User: What is the starting design, and how does it sit on its target?

Advisor: It is a nanobody directed at a carrier domain-containing protein from Gammaproteobacteria.

Target sequence: MDSVDAVRDFIKSLLELKGESSDVSDTEPLLPAGLIDSMDVVQTVLFLEENFGVDFSVRPFTPDDFESIESISRLASLEQWRI

Starting nanobody: QVQLQESGGGLVQPGGSLRLSCAASGRIPSNNAMSWFRQAPGKEREFVATATGRSGLTFYADSVQGRFTVSRDNAKNTVYLQMNSLKPEDTAVYYCAIIMAPGFYLPEFYWGQGTQVTVSS

Structure prediction before any mutation:
Amino acid sequence: MDSVDAVRDFIKSLLELKGESSDVSDTEPLLPAGLIDSMDVVQTVLFLEENFGVDFSVRPFTPDDFESIESISRLASLEQWRI
Amino acid sequence: QVQLQESGGGLVQPGGSLRLSCAASGRIPSNNAMSWFRQAPGKEREFVATATGRSGLTFYADSVQGRFTVSRDNAKNTVYLQMNSLKPEDTAVYYCAIIMAPGFYLPEFYWGQGTQVTVSS
């Protein structure tokens, strides 16, 4: 499964569970716009660790990494490109 | 199938300290987060702090940043909340929660019964 597709499905499901519209584009602001909160970030961290093997103990992130679906999906793929 | 048991609540004076504990029992995957929430009378339950199990990340609400410290003992599946410089507005029932990430499904939440913290002169 493509990381963007998986992240998109996950974020849309999160929004639906909160009773929010899940009609969001891959570049629409999430954390900056308040569409997701700190607990949504925690849930997304767990999702990335489980499904993409991201190791956040060695790969720090910033709030900017949670700007959009596209930004989050880059966390899932960047680990594979580092030497 | 997961059970959570909080302890350590009580009455303290403003400026005092308390340490909360929450032990989780049952089958607990390593990819989890253990969190503290609180609910004051007449208010919605609000996030306080989280510690993730696999990566050891910590997260704090702005209102407690710098005063509270979350930590965990993964061998005991126990999370702690060290609360310093307590204020009357910290008065609430404090709940422990564990969040487990079952693959592509949304994480499951399990909640403890809560422990009362009262900050009063």

Numbering runs sequentially along each chain, with no antibody scheme. All structures and binding outcomes here are computational estimates, and none has been measured.

The nanobody lies along the target helix running from Ser38 to Phe52. Its framework residues Phe37 and Phe47 cover target Met39, and CDR1 meets target Leu46 and Glu50. In CDR2, Arg54 and Ser55 make polar contacts around target Glu49, while Leu57 and Phe59 rest on a hydrophobic patch that includes target Phe61. CDR3 spreads over target Gln43, Leu46, Phe47 and Asn51 and reaches the helix bearing Leu14 and Leu17.

User: What happens with serine in place of the binder's Asn31, valine in place of Gly53 and asparagine in place of Pro107?

Advisor: Predicted binding is essentially unchanged, so the start remains the parent sequence. Ser31 gives up asparagine's hydrogen bonds to target Glu50 and the Leu46 backbone and bonds to Glu49. Position 53 stays clear of the target, and Asn107 replaces proline's packing against target Gln43 with a hydrogen bond to its backbone. Individual gains and losses could be cancelling.

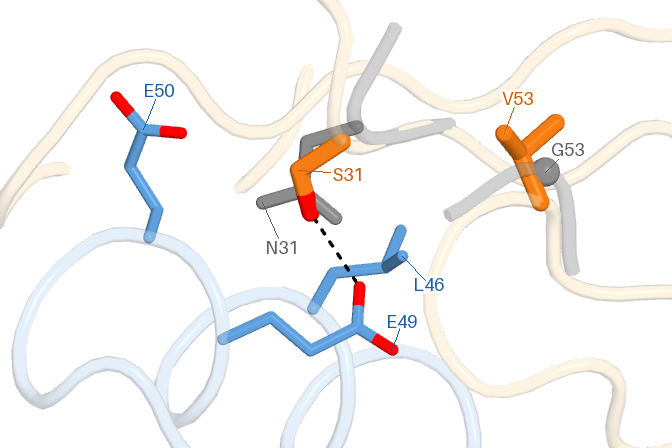
Serine in place of Asn31 and valine in place of Gly53 near target Leu46, Glu49 and Glu50, with old side chains gray, new ones orange and target residues blue. Dashes in these pictures mark polar contacts in a single prediction; some don't hold up in repeat predictions, and the text doesn't count them.

User: And valine in place of Ala101, in CDR3?

Advisor: This mutation is predicted to strengthen binding, and the mutant becomes the parent sequence. Alanine touches only target Leu46, whereas valine also reaches target Phe47, probably filling spare hydrophobic space. The loop's other contacts shift too: binder Pro107 picks up target Leu14 as binder Leu106 lets go of it.

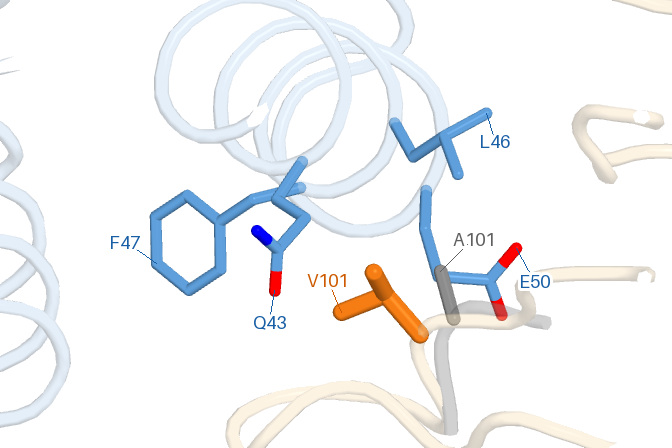
Valine in place of Ala101, with target Gln43, Leu46, Phe47 and Glu50.

User: What about asparagine in place of Pro107 alone, on this new parent?

Advisor: The calculation disfavors it, and proline stays. Proline now nestles against target Phe10, Leu14 and Gln43. Asparagine hydrogen-bonds to Gln43 but leaves both hydrophobic residues, and binder Val101 loses target Phe47. Proline had only Gln43 as a partner at the start, which may be why the earlier combination tolerated this mutation.

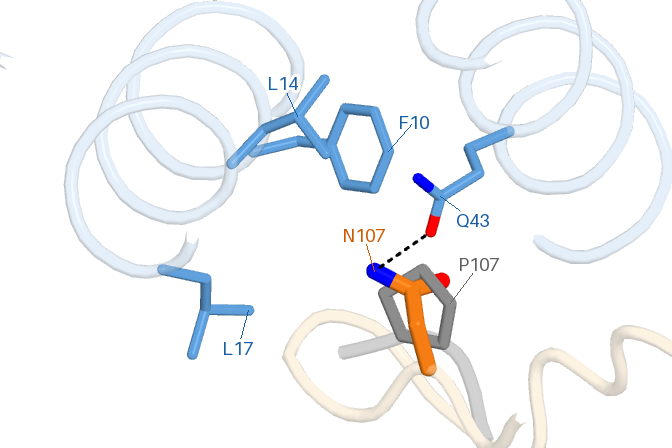
Asparagine in place of Pro107, with target Phe10, Leu14, Leu17 and Gln43.

User: How does glycine in place of Ser55, in CDR2, fare?

Advisor: It is predicted to be neutral, and the parent sequence is kept. Serine hydrogen-bonds to target Glu49 and the Phe56 backbone and touches Ser57. Glycine offers just a backbone hydrogen bond to Glu49, so the hydroxyl appears dispensable, perhaps because water can satisfy the same partners.

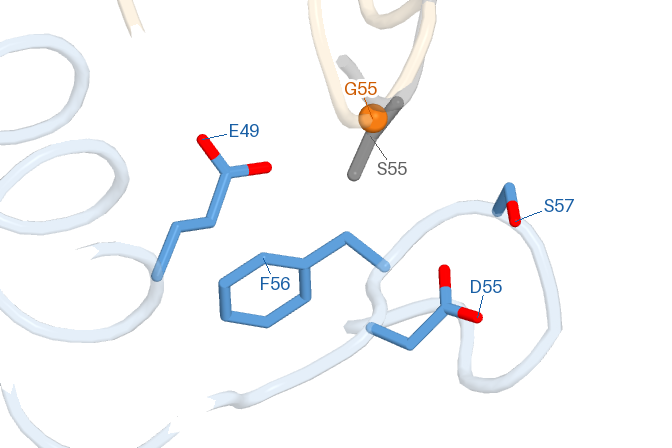
Glycine in place of Ser55, with target Glu49, Asp55, Phe56 and Ser57.

User: What does tryptophan in place of Pro107 do?

Advisor: Predicted binding is sharply reduced, so it is dropped. Tryptophan meets the same target residues as proline, Phe10, Leu14 and Gln43, but elsewhere the loop loses its hold on target Leu17 and Phe47, along with the hydrogen bond from binder Gly103 to target Asn51. The bulky ring probably displaces a loop that proline helps to shape.

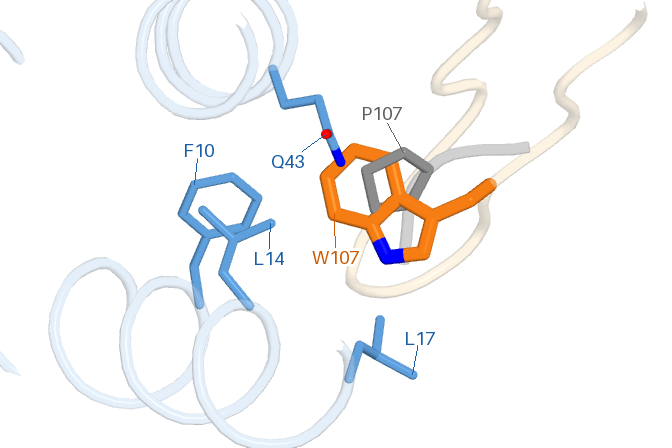
Tryptophan in place of Pro107, with target Phe10, Leu14, Leu17 and Gln43.

User: Take tryptophan in place of Ser55, leucine in place of Phe59 and tyrosine in place of Gly103 together.

Advisor: The set is computed to be highly unfavorable and is not kept. Trp55 trades serine's hydrogen bonds for one to the target Val54 backbone and lies against Glu49 and Asp55. Leu59 retains target Phe61 but loses Val41 and Val42. Tyr103 leans on target Glu50 and Asn51 without glycine's backbone hydrogen bond. The blame cannot be assigned to any one mutation.

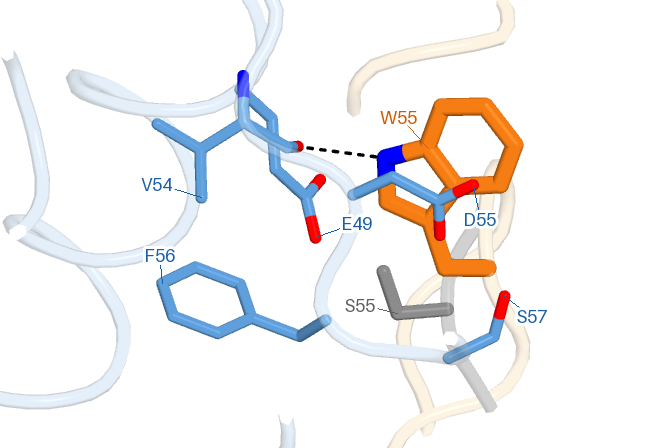
Tryptophan in place of Ser55, with target Glu49, Val54, Asp55, Phe56 and Ser57.

User: And arginine in place of Asn32, in CDR1?

Advisor: That is predicted to weaken binding, leaving the parent sequence as it is. Asparagine only grazes target Leu46, and arginine finds no lasting partner. The effect may be indirect, since binder Asn31 loses its hydrogen bond to the Leu46 backbone and binder Arg54 its salt bridge to target Glu50.

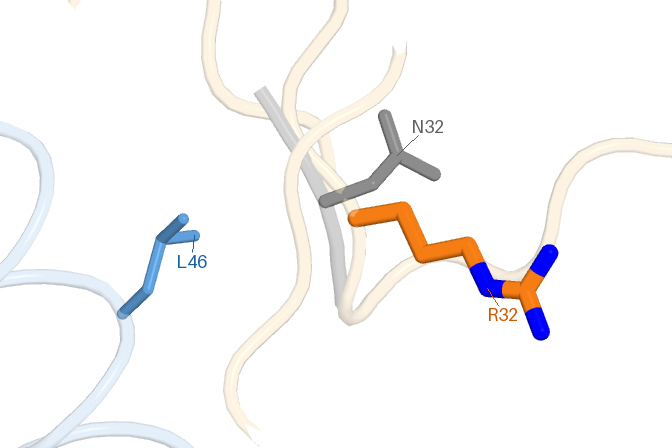
Arginine in place of Asn32, with target Leu46.

User: What about leucine in place of Phe109?

Advisor: Predicted binding is reduced, so phenylalanine remains. Its ring lies against target Met39 and Gln43, and leucine holds neither. Hydrophobicity alone seems insufficient without the ring's reach.

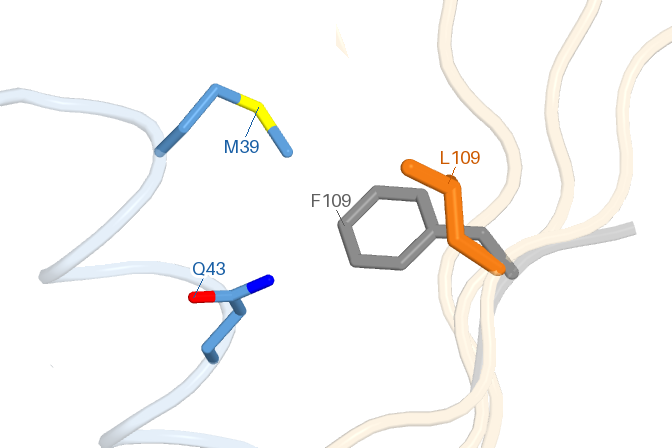
Leucine in place of Phe109, with target Met39 and Gln43.

User: How about tyrosine in place of Leu57?

Advisor: The mutation is predicted to be deleterious and is discarded. Leucine fits among target Val45, Phe56 and Phe61, while tyrosine keeps only Phe61. Binder Ser55 and Phe59 also lose contacts, suggesting that the long, flat ring fits this hollow poorly and unsettles its neighbors.

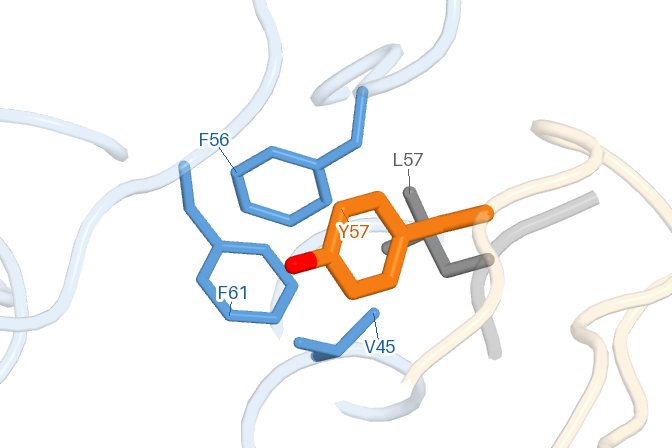
Tyrosine in place of Leu57, with target Val45, Phe56 and Phe61.

User: And lysine in place of Arg54?

Advisor: The computed effect is negligible, and the parent keeps arginine. Lysine still lies along target Glu49 but lacks arginine's hydrogen bond to that backbone and its salt bridge to Glu50. Those bonds apparently add little, though a positive charge remains near the glutamates either way.

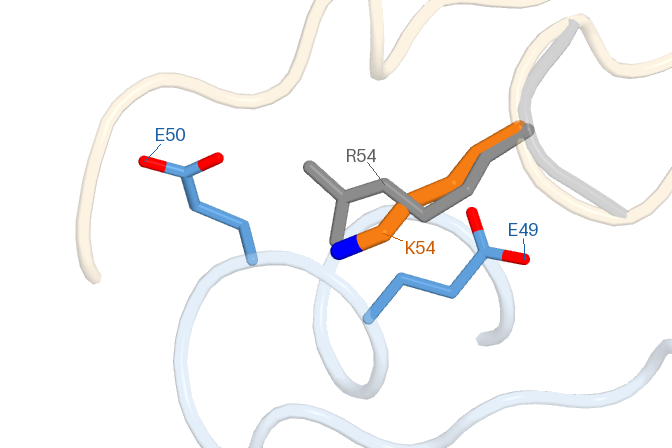
Lysine in place of Arg54, with target Glu49 and Glu50.

User: What happens with arginine in place of Pro107?

Advisor: It is disfavored by the calculation and not carried forward. Arginine hydrogen-bonds to target Gln43 and reaches Leu17, but abandons Phe10 and Leu14. The loop's backbone hydrogen bonds to target Asn51 also disappear. A flexible, charged chain seems a poor substitute for a compact nonpolar ring here.

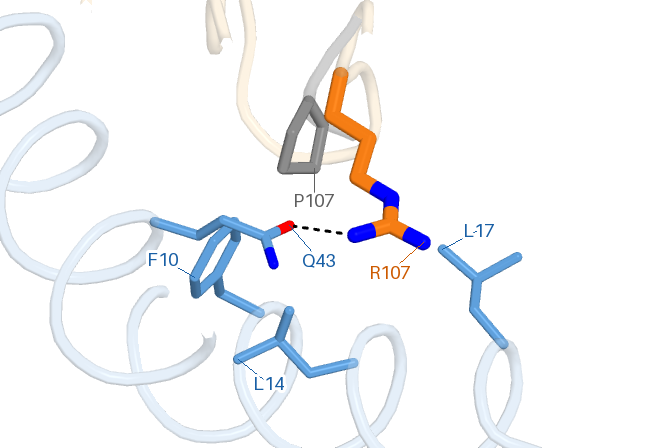
Arginine in place of Pro107, with target Phe10, Leu14, Leu17 and Gln43.

User: And glutamine in place of Met100?

Advisor: Predicted binding is improved, making this mutant the parent sequence. Methionine has no persistent contact and glutamine merely brushes target Leu46, so direct contacts do not explain the gain. Neighboring binder Val101 now reaches target Phe10, which may reflect a better seated loop.

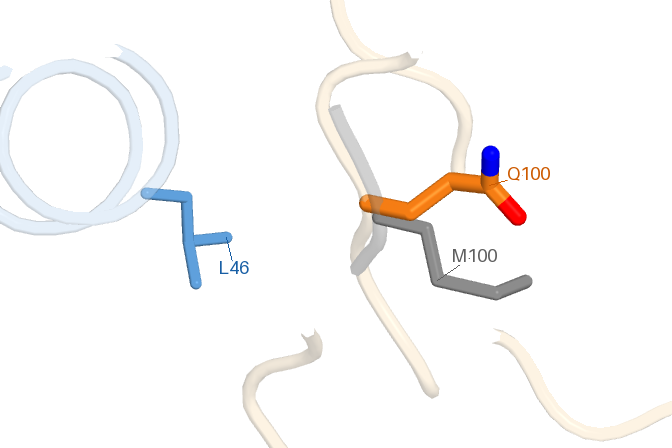
Glutamine in place of Met100, with target Leu46.

User: What about arginine in place of Asn31, phenylalanine in place of Thr50 and serine in place of Pro107?

Advisor: This combination is predicted to be severely deleterious and is set aside. In the parent, Asn31 bonds to the target Leu46 backbone, Thr50 touches target Val42, and Pro107 sits against target Phe10, Leu14 and Gln43. The mutant cannot be placed reliably on the target, so its contacts are unknown and no mutation can be singled out.

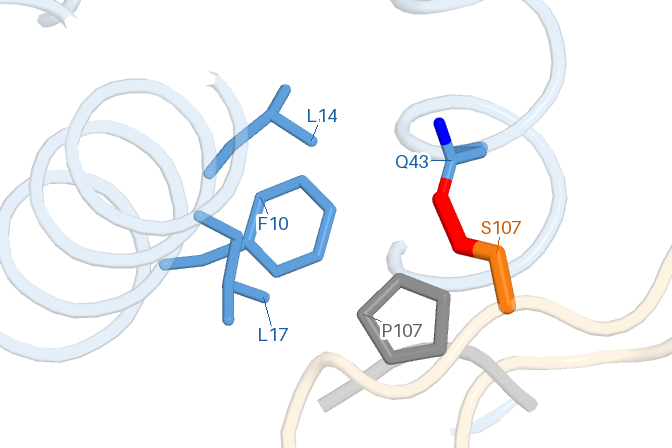
Serine in place of Pro107, with target Phe10, Leu14, Leu17 and Gln43.

User: How does asparagine in place of Pro107 do now that Gln100 is present?

Advisor: It is predicted to weaken binding greatly, so proline is retained. Asparagine bonds to the target Gln43 backbone but again loses Phe10 and Leu14, while binder Val101 slips off target Phe10 and Phe47. The penalty is larger than before, possibly because this parent has more packing that depends on proline.

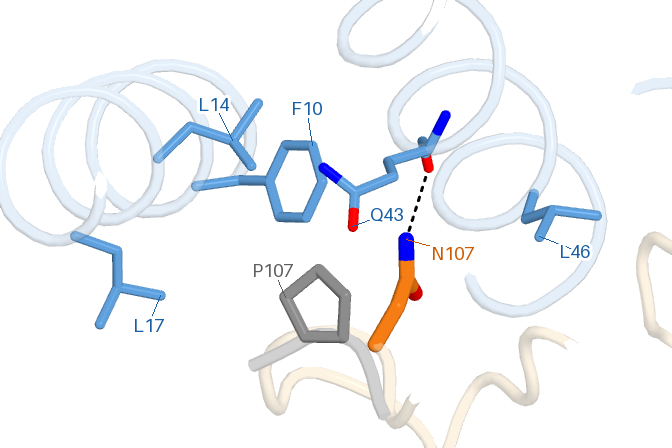
Asparagine in place of Pro107, with target Phe10, Leu14, Leu17, Gln43 and Leu46.

User: Consider tyrosine in place of Asn32, tyrosine in place of Phe104 and serine in place of Tyr105.

Advisor: The calculation favors this mutant, and all three mutations enter the parent sequence. Tyr104 keeps phenylalanine's contacts with target Ala6, Phe47, Asn51 and Phe52 and adds Met1. Positions 32 and 105 only skim target Leu46 and Phe10, respectively, before and after. Binder Asn31 switches its hydrogen bond to target Glu49, and binder Arg54 loses its salt bridge. Tyr104's added reach may help, but no mutant isolates it.

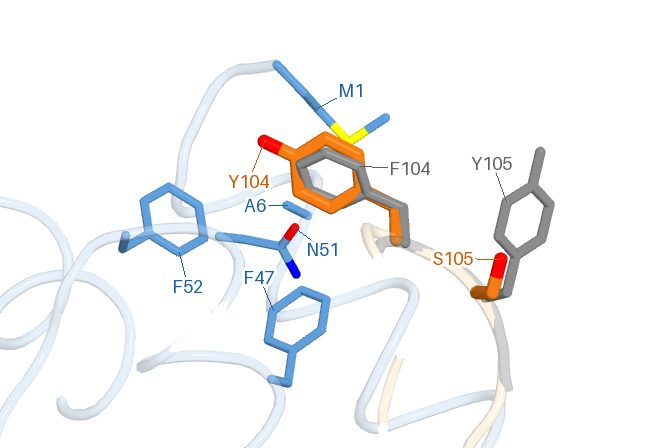
Tyrosine in place of Phe104 and serine in place of Tyr105, with target Met1, Ala6, Phe47, Asn51 and Phe52.

User: What if alanine goes back in place of Val101?

Advisor: Predicted binding falls steeply, and valine stays. Alanine keeps target Leu46 but cannot span to Phe10 and Phe47. Binder Leu106 gains contacts and Arg54 regains its salt bridge without making up the loss, which supports the idea that valine fills an important hydrophobic space.

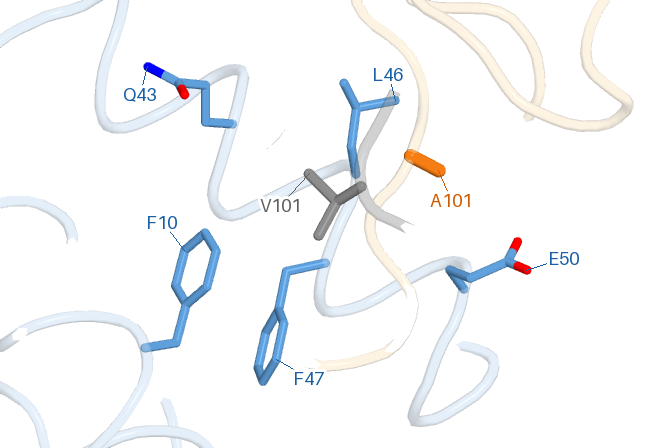
Alanine in place of Val101, with target Phe10, Gln43, Leu46, Phe47 and Glu50.

User: And threonine in place of Tyr104?

Advisor: That is computed to be very unfavorable, so tyrosine is kept. Its ring spans target Met1, Ala6, Phe47, Asn51 and Phe52, whereas threonine makes only glancing contact with Phe47 and Asn51. This broad site seems to need an aromatic surface, which a small hydroxyl-bearing side chain cannot supply.

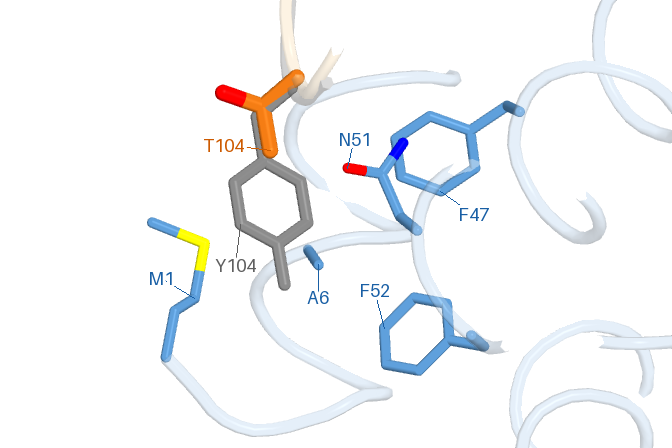
Threonine in place of Tyr104, with target Met1, Ala6, Phe47, Asn51 and Phe52.

User: What does glycine in place of Phe59 do?

Advisor: Predicted binding is greatly reduced, and the parent sequence stands. Phenylalanine covers target Ser38, Val41, Val42 and Phe61, all of which glycine leaves. Binder Ser55 and Leu57 also lose contacts with target Phe56, so the ring probably anchors this stretch of CDR2.

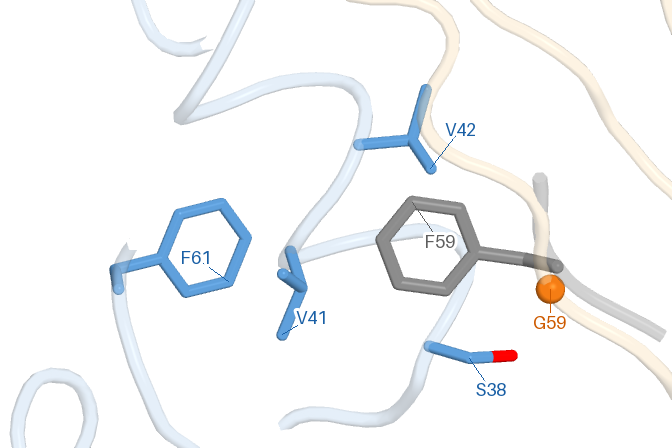
Glycine in place of Phe59, with target Ser38, Val41, Val42 and Phe61.

User: Which design is best overall?

Advisor: It is the parent sequence carrying Tyr32, Gln100, Val101, Tyr104 and Ser105. Its predicted binding is much stronger than the start's, and its interface is modelled with confidence.

Final nanobody: QVQLQESGGGLVQPGGSLRLSCAASGRIPSNYAMSWFRQAPGKEREFVATATGRSGLTFYADSVQGRFTVSRDNAKNTVYLQMNSLKPEDTAVYYCAIIQVPGYSLPEFYWGQGTQVTVSS

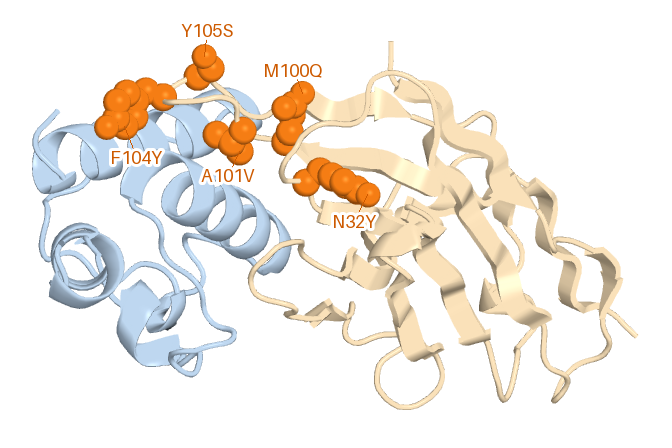
The whole final complex, with the target pale blue, the binder pale orange and side chains that differ from the start as orange spheres.

User: So what does this target want from a binder?

Advisor: The predictions favor closely fitted hydrophobic side chains on both sides of the main contact helix. In CDR3, they favor valine at 101 against target Phe10, Leu46 and Phe47, an aromatic ring at 104 near target Phe47 and Phe52, proline at 107 against target Phe10, Leu14 and Gln43, and phenylalanine at 109 beside Gln43. In CDR2, they favor leucine at 57 and phenylalanine at 59 on the patch around target Phe61. Glutamine is preferred to methionine at binder position 100, for reasons that are unclear.

The polar contacts around target Glu49 and Glu50 look more forgiving, as the binder tolerates lysine at 54 or glycine at 55. The predictions argue against shrinking the anchors at 59, 101, 104 and 109, putting tyrosine at 57 or tryptophan at 107, placing arginine at 32, and trading proline's nonpolar fit for a hydrogen bond.